A phenylalanine sits among the leucines of a hydrophobic helix in our target, a SPOR domain-containing protein. The site around it also takes in short strands and loops bearing aspartates, and the starting design is a helical minibinder of 77 residues.

Target sequence: MNFLATSLLLCNQKNRMKLLACFLTGFLLLSNKTALAGDYLPPLHYVIIASIKAPKEASQTGQYGGNKFVANIAELESQYRAKCGDVRVWHTDLMDDEQVTWTPSYWFVFAGPGESLDEAKAIKQQNPCAAKGYIKRGSMVIPTRYYVCSDPKFMPNADRKAMCQGW

Starting binder sequence: SKIEELEELAEKGDKEGVIKLMAEMIQEAKTLESLKKVLEDMAEVMFKVGKKGNKDMKKLYVDLQMMIKIVEEVMKQ

Structure prediction before any mutation:
């Protein structure tokens, strides 16, 4: 209640552009101070099925942007999902790990992740497309719970599903 | 340019300076098209610096992608 009233008072402009700029500024400031901020998932074990060199422009937009470059990553994901079921596509430049180096500028297709190496091995054995893959540890950076909770592909186990309950 | 200033602050790891300058640049935009362009330019900087291992800049990159999506949705109206 008071956030909206305070924001409107601070913007003080009836211009739609000024209101949007004020909203985005507030979002930016809040993302640094609340659980709404982007964050790294804990280290998990991704079963890598394929790696494709990402086009230069595609490495700027991620998987869920609205421009044409993101449409290409969604098409790749759709093709693999039709063949392989529960797989996803992400960008290596949005992966990090203290021990494992992720080669930059690739789209990668993966099953899982598993919370442990053993879980990832089980996932690898259960998915025919993943049987010849390899397991790589990493921490995925995501923008907010909004992306995790609005796309079931980021919900690999019951604990993440429970995190989104009421969302 | 302010984008060059932003890159310098980001490379120094000055997160508070980066956020302050980003807020200033957002407030200065005059049109939806220029706002989207500014956000895209910021995202390119955060991605570039984030690839070098700066986790804060990788988080900001992802936040910027969400902001770009919001602007794109507003532009559809």
């Amino acid at each position: 209640m008071n956030f909206l009233a305070t924001s409107l008072l601070l913007c003080n402009q009836k211009n739609r552009m000024k209101l949007l700029a004020c909203f985005l500024t507030g979002f930016l400031l809040l993302s640094n101070k609340t659980a709404l901020a982007g964050d790294y998932l804990p280290p998990l074990h991704y079963v890598i099925i394929a790696s494709i060199k990402a086009p230069k422009e595609a490495s700027q937009t991620g998987q869920y942007g609205g421009n044409k470059f993101v449409a290409n990553i969604a098409e790749l994901e759709s093709q693999y999902r039709a063949k392989c079921g529960d797989v996803r596509v992400w960008h290596t430049d949005l992966m990090d790990d203290e021990q494992v180096t992720w080669t930059p500028s690739y789209w990668f297709v993966f099953a899982g992740p598993g919370e442990s190496l053993d879980e990832a091995k089980a996932i690898k054995q259960q998915n025919p497309c993943a049987a010849k893959g390899y397991i790589k540890r990493g921490s995925m950076v995501i923008p907010t719970r909004y992306y995790v909770c609005s796309d079931p592909k980021f919900m690999p186990n019951a604990d993440r599903k429970a995190m989104c309950q009421g969302w | 340019s302010k984008i060059e200033e932003l890159e310098e602050l980001a490379e120094k790891g000055d997160k508070e300076g980066v956020i302050k300058l980003m807020a200033e640049m957002i407030q200065e935009a005059k049109t939806l098209e220029s706002l989207k362009k500014v956000l895209e330019d910021m995202a390119e900087v955060m991605f570039k610096v984030g690839k070098k291992g700066n986790k804060d800049m990788k988080k900001l990159y992802v936040d910027l992608q969400m902001m770009i999506k919001i602007v794109e949705e507003v532009m559809k109206q």

The binder's second, third and fourth helices meet the target helix that carries this phenylalanine, F27, and the fourth also reaches target D39, Y40 and L94. All structures and binding effects here are computed rather than measured, so they may be mistaken. Each mutant is built on, and compared with, the parent sequence, meaning the best binder so far.

Mutant Q27M/D63T behaves as an improved binder in the prediction. Binder Q27 hydrogen-bonds to target T25 and the A21 backbone, whereas M27 rests against A21 and C22. Binder T63 keeps the aspartate's contact with target F27 and its hydrogen bond to the G38 backbone, while binder K58 gains a salt bridge to target D96. Lower polarity beside a greasy helix may explain the gain, though neither mutation is tested alone. Both enter the parent sequence.

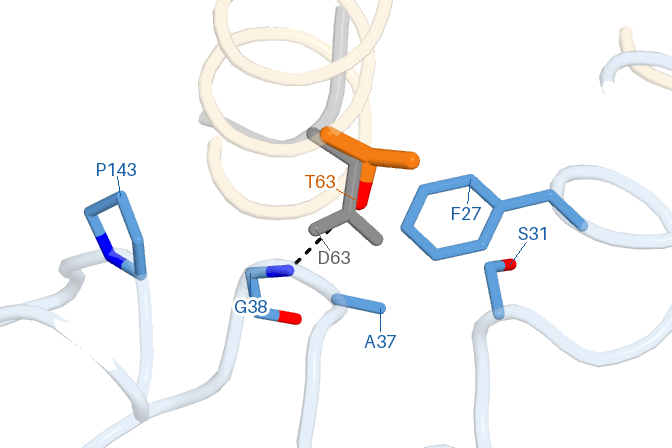
D63T, with the old side chain in gray, the new one in orange and target residues including F27 and G38 in blue. Only one of the repeated predictions is pictured each time, with dashes for its possible hydrogen bonds; the text follows the consensus of the predictions, so the two can differ.

The F47L/Y61F mutant, set against the parent sequence, is predicted to be a stronger binder. Binder F47 lies against target S59, D93 and L94, while the smaller L47 only grazes the last two. Binder F61 keeps target L94 and adds F69, suggesting that a ring without a hydroxyl suits these nonpolar neighbors. Both mutations are carried forward, their separate shares unknown.

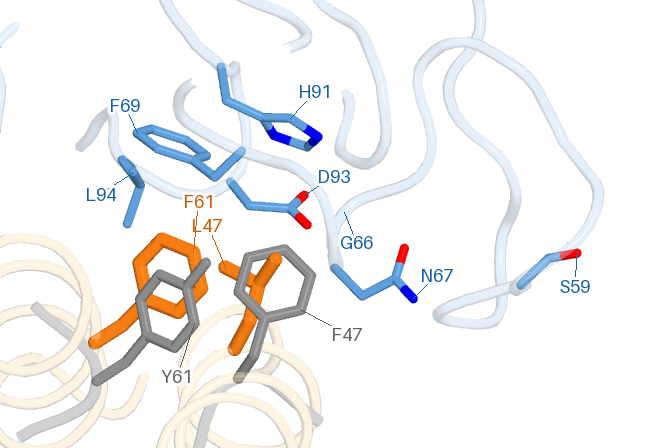
F47L and Y61F with target S59, F69, D93 and L94.

The I19V/K58N mutant is expected to bind far less strongly. Binder V19 still meets target L28, but N58 merely brushes target Y40, giving up the lysine's salt bridge to D96 and hydrogen bonds to the D93 and M95 backbones. The binder shifts on the target. Asparagine plausibly lacks the reach and charge to hold this acidic loop, and the parent sequence stays.

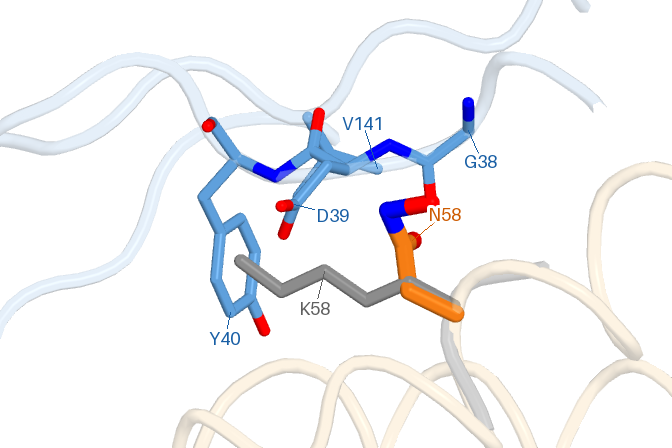
K58N near target D39 and Y40, with the parent overlaid on the mutant's pose.

Once K59E/T63A is introduced, the modelled binder becomes much weaker. Binder K59 pairs with target D39, which a glutamate would tend to repel. Binder A63 has no hydroxyl, and the hydrogen bond to the target G38 backbone disappears along with most of the contact with F27. Either loss could underlie the accompanying change of pose, and neither mutation is kept.

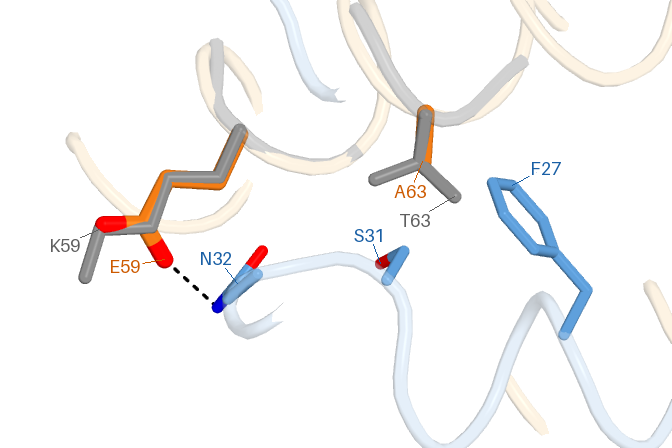
K59E and T63A near target F27, S31 and N32, with the parent overlaid on the mutant's pose.

Against the parent sequence, K15R/K51R roughly ties on predicted affinity. Binder R15 preserves the hydrogen bond to target N32. Where binder K51 hardly reaches the target, R51 forms a salt bridge with target D93 and a hydrogen bond to the K56 backbone, but binder M66 loses target F27. New polar contacts need not bring a net gain, and the parent sequence is unchanged.

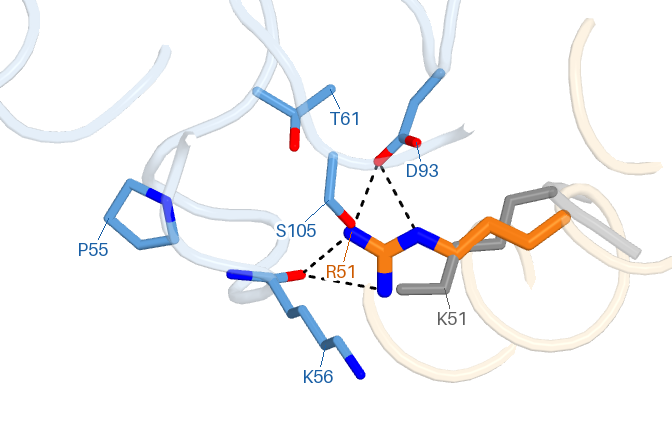
K51R with target K56, D93 and S105.

Mutant A23K/L47V behaves as a severely compromised binder in the calculation. In the parent sequence, binder A23 sits lightly by target T25 and L28, and binder L47 by target D93 and L94. The mutant cannot be placed reliably, and those faint contacts do not explain so large a drop. The pair is discarded.

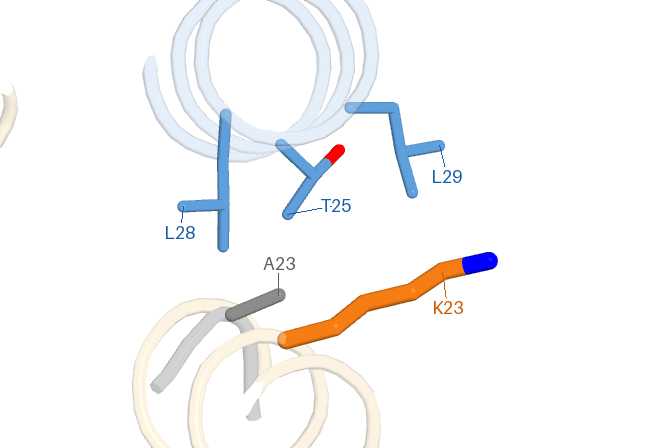
A23K with target T25, L28 and L29.

The A23I/F61Y mutant, compared with the parent sequence, is a weaker binder by prediction. Binder I23 reaches target T25 and L29, but Y61 loses target F69, and binder M27 leaves target C22. This agrees with the earlier hint that binder position 61 prefers phenylalanine, although both comparisons include a second mutation. Neither change is retained.

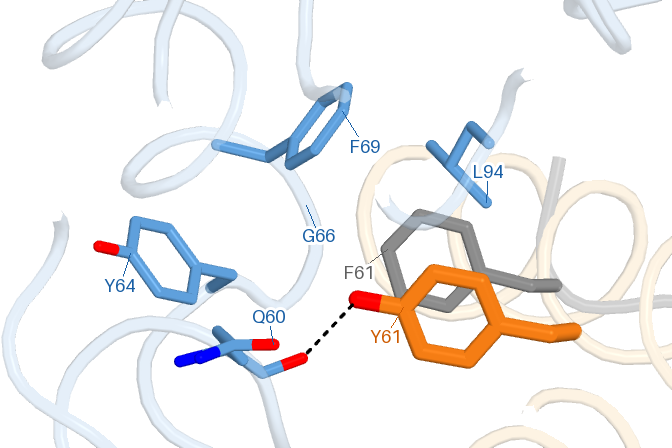
F61Y with target Y64, F69 and L94.

The E44F/V71Y mutant is predicted to bind much less strongly. Binder position 44 has no stable target contact before or after. Binder V71 skims target L20 and L24, while the bulkier Y71 presses on L20. The extra bulk may be what displaces the binder, whose K59 loses its salt bridge to target D39. The parent sequence stands.

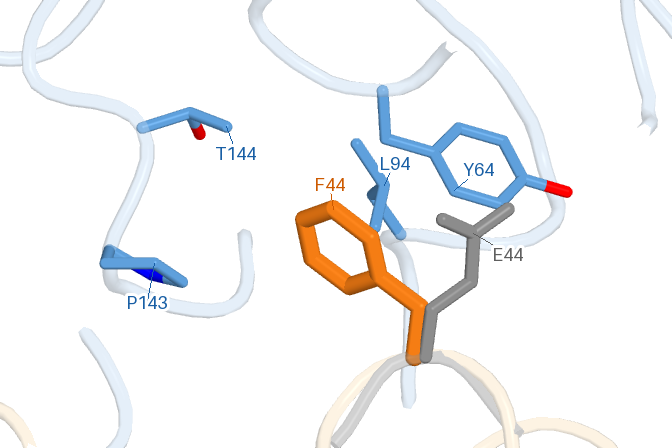
E44F with target Y64, L94 and P143, the parent overlaid on the mutant's pose.

With I19V/K58E in place, the binder becomes far weaker in the model. No dependable complex emerges, so only the old contacts guide us: binder I19 touches target L28, and binder K58 holds the loop containing target D93 and D96. Charge repulsion there is a reasonable inference, but I19V accompanies both this mutation and K58N and cannot be cleared. Both changes are dropped.

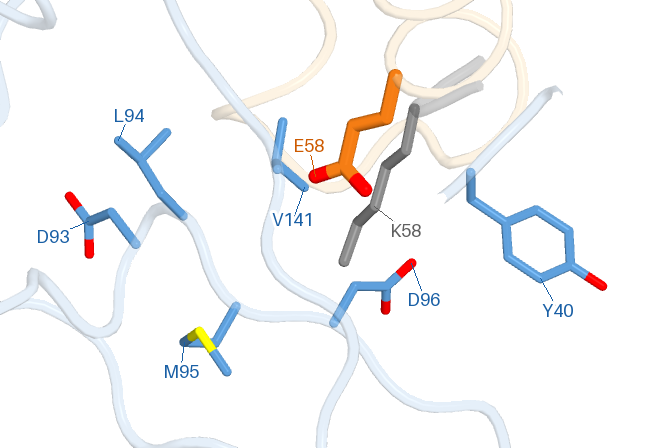
K58E with target D93, M95 and D96.

Against the parent sequence, A23R/Q65M loses on computed affinity. Binder R23 settles against target T25 and L29, and M65 touches target F69 just as the glutamine does. Elsewhere, binder I26 gains target T25, while binder K15 loses its hydrogen bond to target N32. This mixed exchange offers no clear cause, and the mutant is set aside.

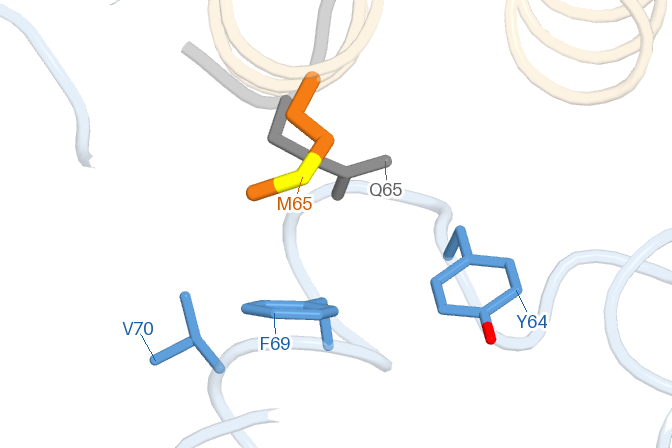
Q65M with target Y64, F69 and V70.

Mutant L39E/V62T is modelled as a badly compromised binder. Its position on the target is uncertain, but in the parent sequence binder V62 nestles among target G38, L94, V141, I142 and P143, and binder L39 just reaches target L24. A hydroxyl and a carboxylate are both costly to remove from water, so either could be unwelcome in these nonpolar surroundings. Neither is adopted.

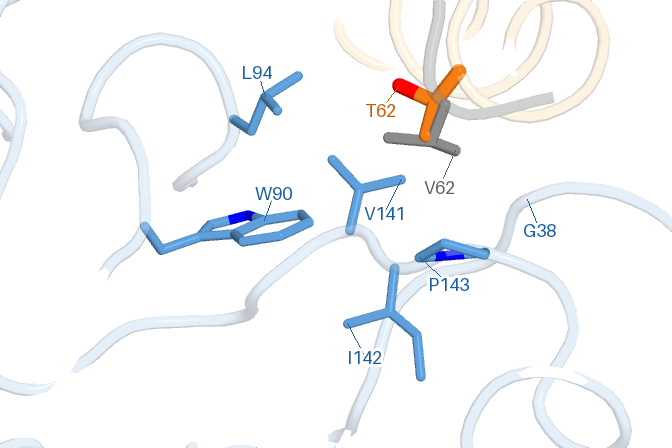
V62T laid onto the parent's pose, with target L94, V141, I142 and P143.

The I26K/K59P mutant, set beside the parent sequence, is predicted to be a much weaker binder. Binder I26 touches target A21, whereas K26 finds no steady partner. Binder P59 lies against target G38, D39, Y40 and V141 in an altered pose, yet cannot form the lysine's salt bridge. Proline may also distort the fourth helix. The parent sequence is retained.

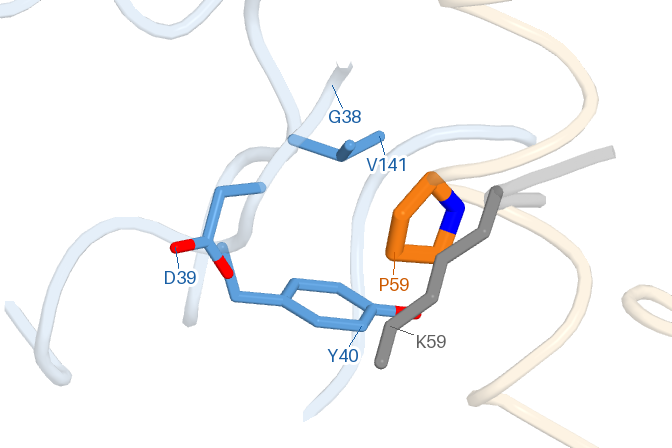
K59P with target G38, D39, Y40 and V141.

The K58R/F61M mutant is expected to bind far less tightly, and it yields no trustworthy pose. Arginine keeps the charge of binder K58, but its broad, flat tip may fit the target backbone at D93 and M95 poorly. Alternatively, flexible methionine may be a poor substitute for the ring lying against target F69 and L94. Conservative as they look, these mutations are left behind.

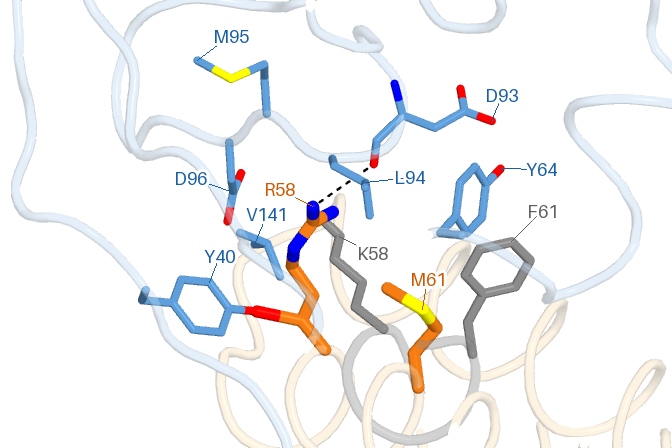
K58R and F61M with target Y64, D93, L94 and D96.

Once L35K/K59N is introduced, predicted binding becomes much weaker. The new contacts cannot be assigned with confidence. Binder L35 normally lies against target M17, L20 and L24, an oily patch likely to resist a charge, while N59 cannot replace the salt bridge to target D39. Either could account for the loss, and the parent sequence remains.

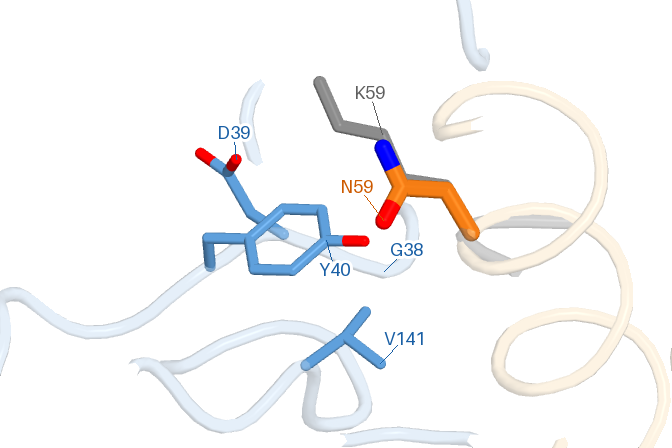
K59N laid onto the parent's pose, with target D39 and Y40.

Against the parent sequence, K30R/K59T loses on modelled affinity. Binder K30, in a loop, scarcely meets target M17, and R30 brings its positive charge near target K18. Binder T59 touches target G38 in place of D39 and Y40. An added repulsion and a lost salt bridge are both plausible causes, and neither mutation goes forward.

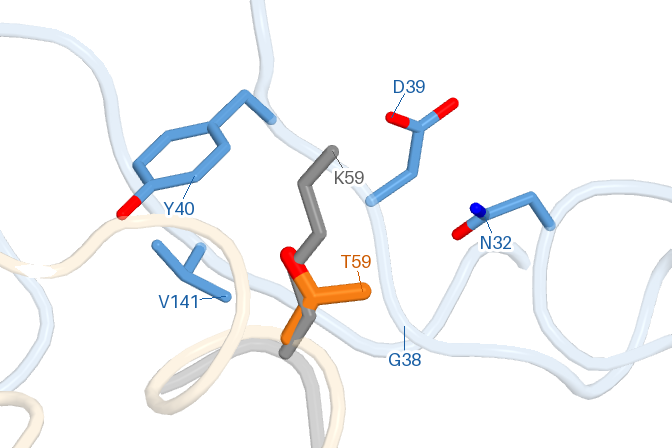
K59T with target G38, D39 and Y40.

Mutant A23E/M66E behaves as an improved binder in the calculation. Binder E23 rests on target T25 and L29, and E66 keeps target F27 while adding A37 and P143. Binder E44 and K59 gain hydrogen bonds to the target backbone at G62 and T34, respectively, though binder V62 loses some packing. Glutamate can pack through its methylene groups, which may help here. However, I23 and R23 reach the same target residues in mutants predicted to be weaker, so that contact alone does not explain the gain. Both mutations join the parent sequence.

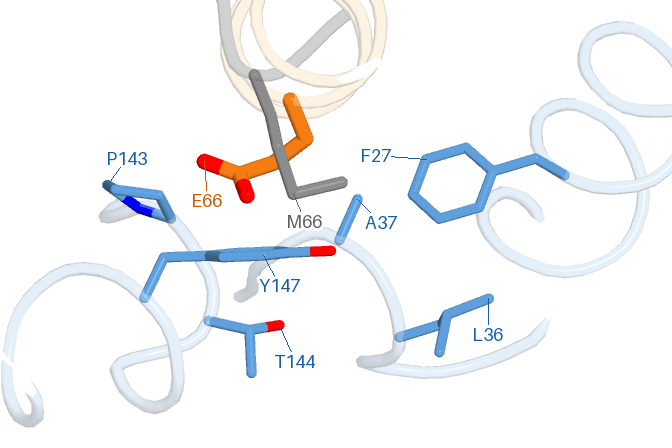
M66E with target F27, A37 and P143.

The K55A/K58Q mutant is predicted to bind far less strongly than this new parent sequence. Binder K55 lies along target Y40 and D96, and binder K58 grips the loop from D93 to D96; neither replacement keeps a steady contact. Binder K59 also loses its salt bridge to target D39. Removing positive charge probably loosens the hold on this acidic region, and the mutations are rejected.

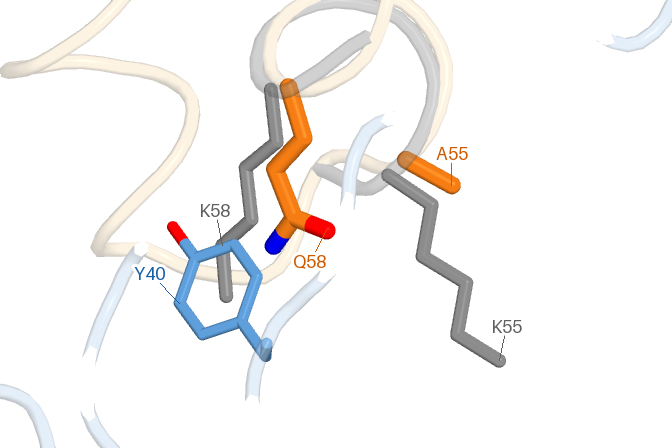
K55A and K58Q with target Y40, the parent overlaid on the mutant's pose.

The best design overall carries A23E/Q27M/F47L/Y61F/D63T/M66E. It is predicted to bind far better than the starting design, with a confidently modelled interface.

Final binder sequence: SKIEELEELAEKGDKEGVIKLMEEMIMEAKTLESLKKVLEDMAEVMLKVGKKGNKDMKKLFVTLQEMIKIVEEVMKQ

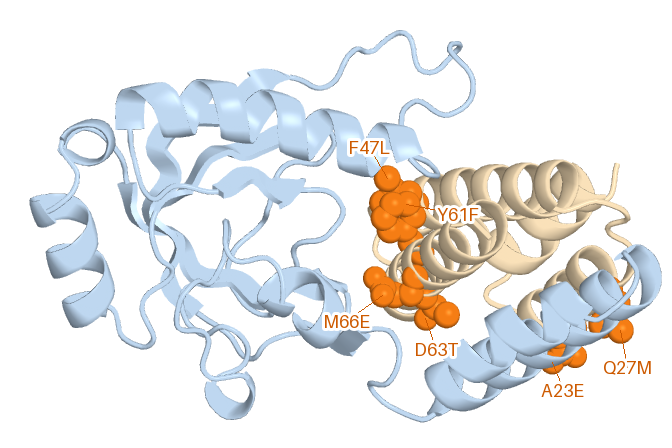
The final complex, with the target in pale blue, the binder in pale orange and side chains that differ from the start as orange spheres.

The predictions favor a binder that combines hydrophobic packing with well-placed lysines. Along the target helix from M17 to L28, nonpolar side chains at binder positions 19, 22, 26, 27, 35, 67 and 70 supply the packing. Binder V62 covers the target strand from V141 to P143, and F61 meets target F69 and L94. Lysine is favored at binder position 58, facing the target loop from D93 to D96, and at 59, facing target D39. Every mutant replacing either lysine is predicted to be weaker, although each carries a second mutation.

Around these anchors, the predictions favor a small, neutral threonine at binder position 63, leucine at 47 and glutamates at 23 and 66, each supported only as half of a pair. They argue against mutants that strip or reverse the charge facing the target's aspartates, put polar groups at binder positions 26, 35 or 62, or bring proline or a bulky residue at 71 into the fourth helix.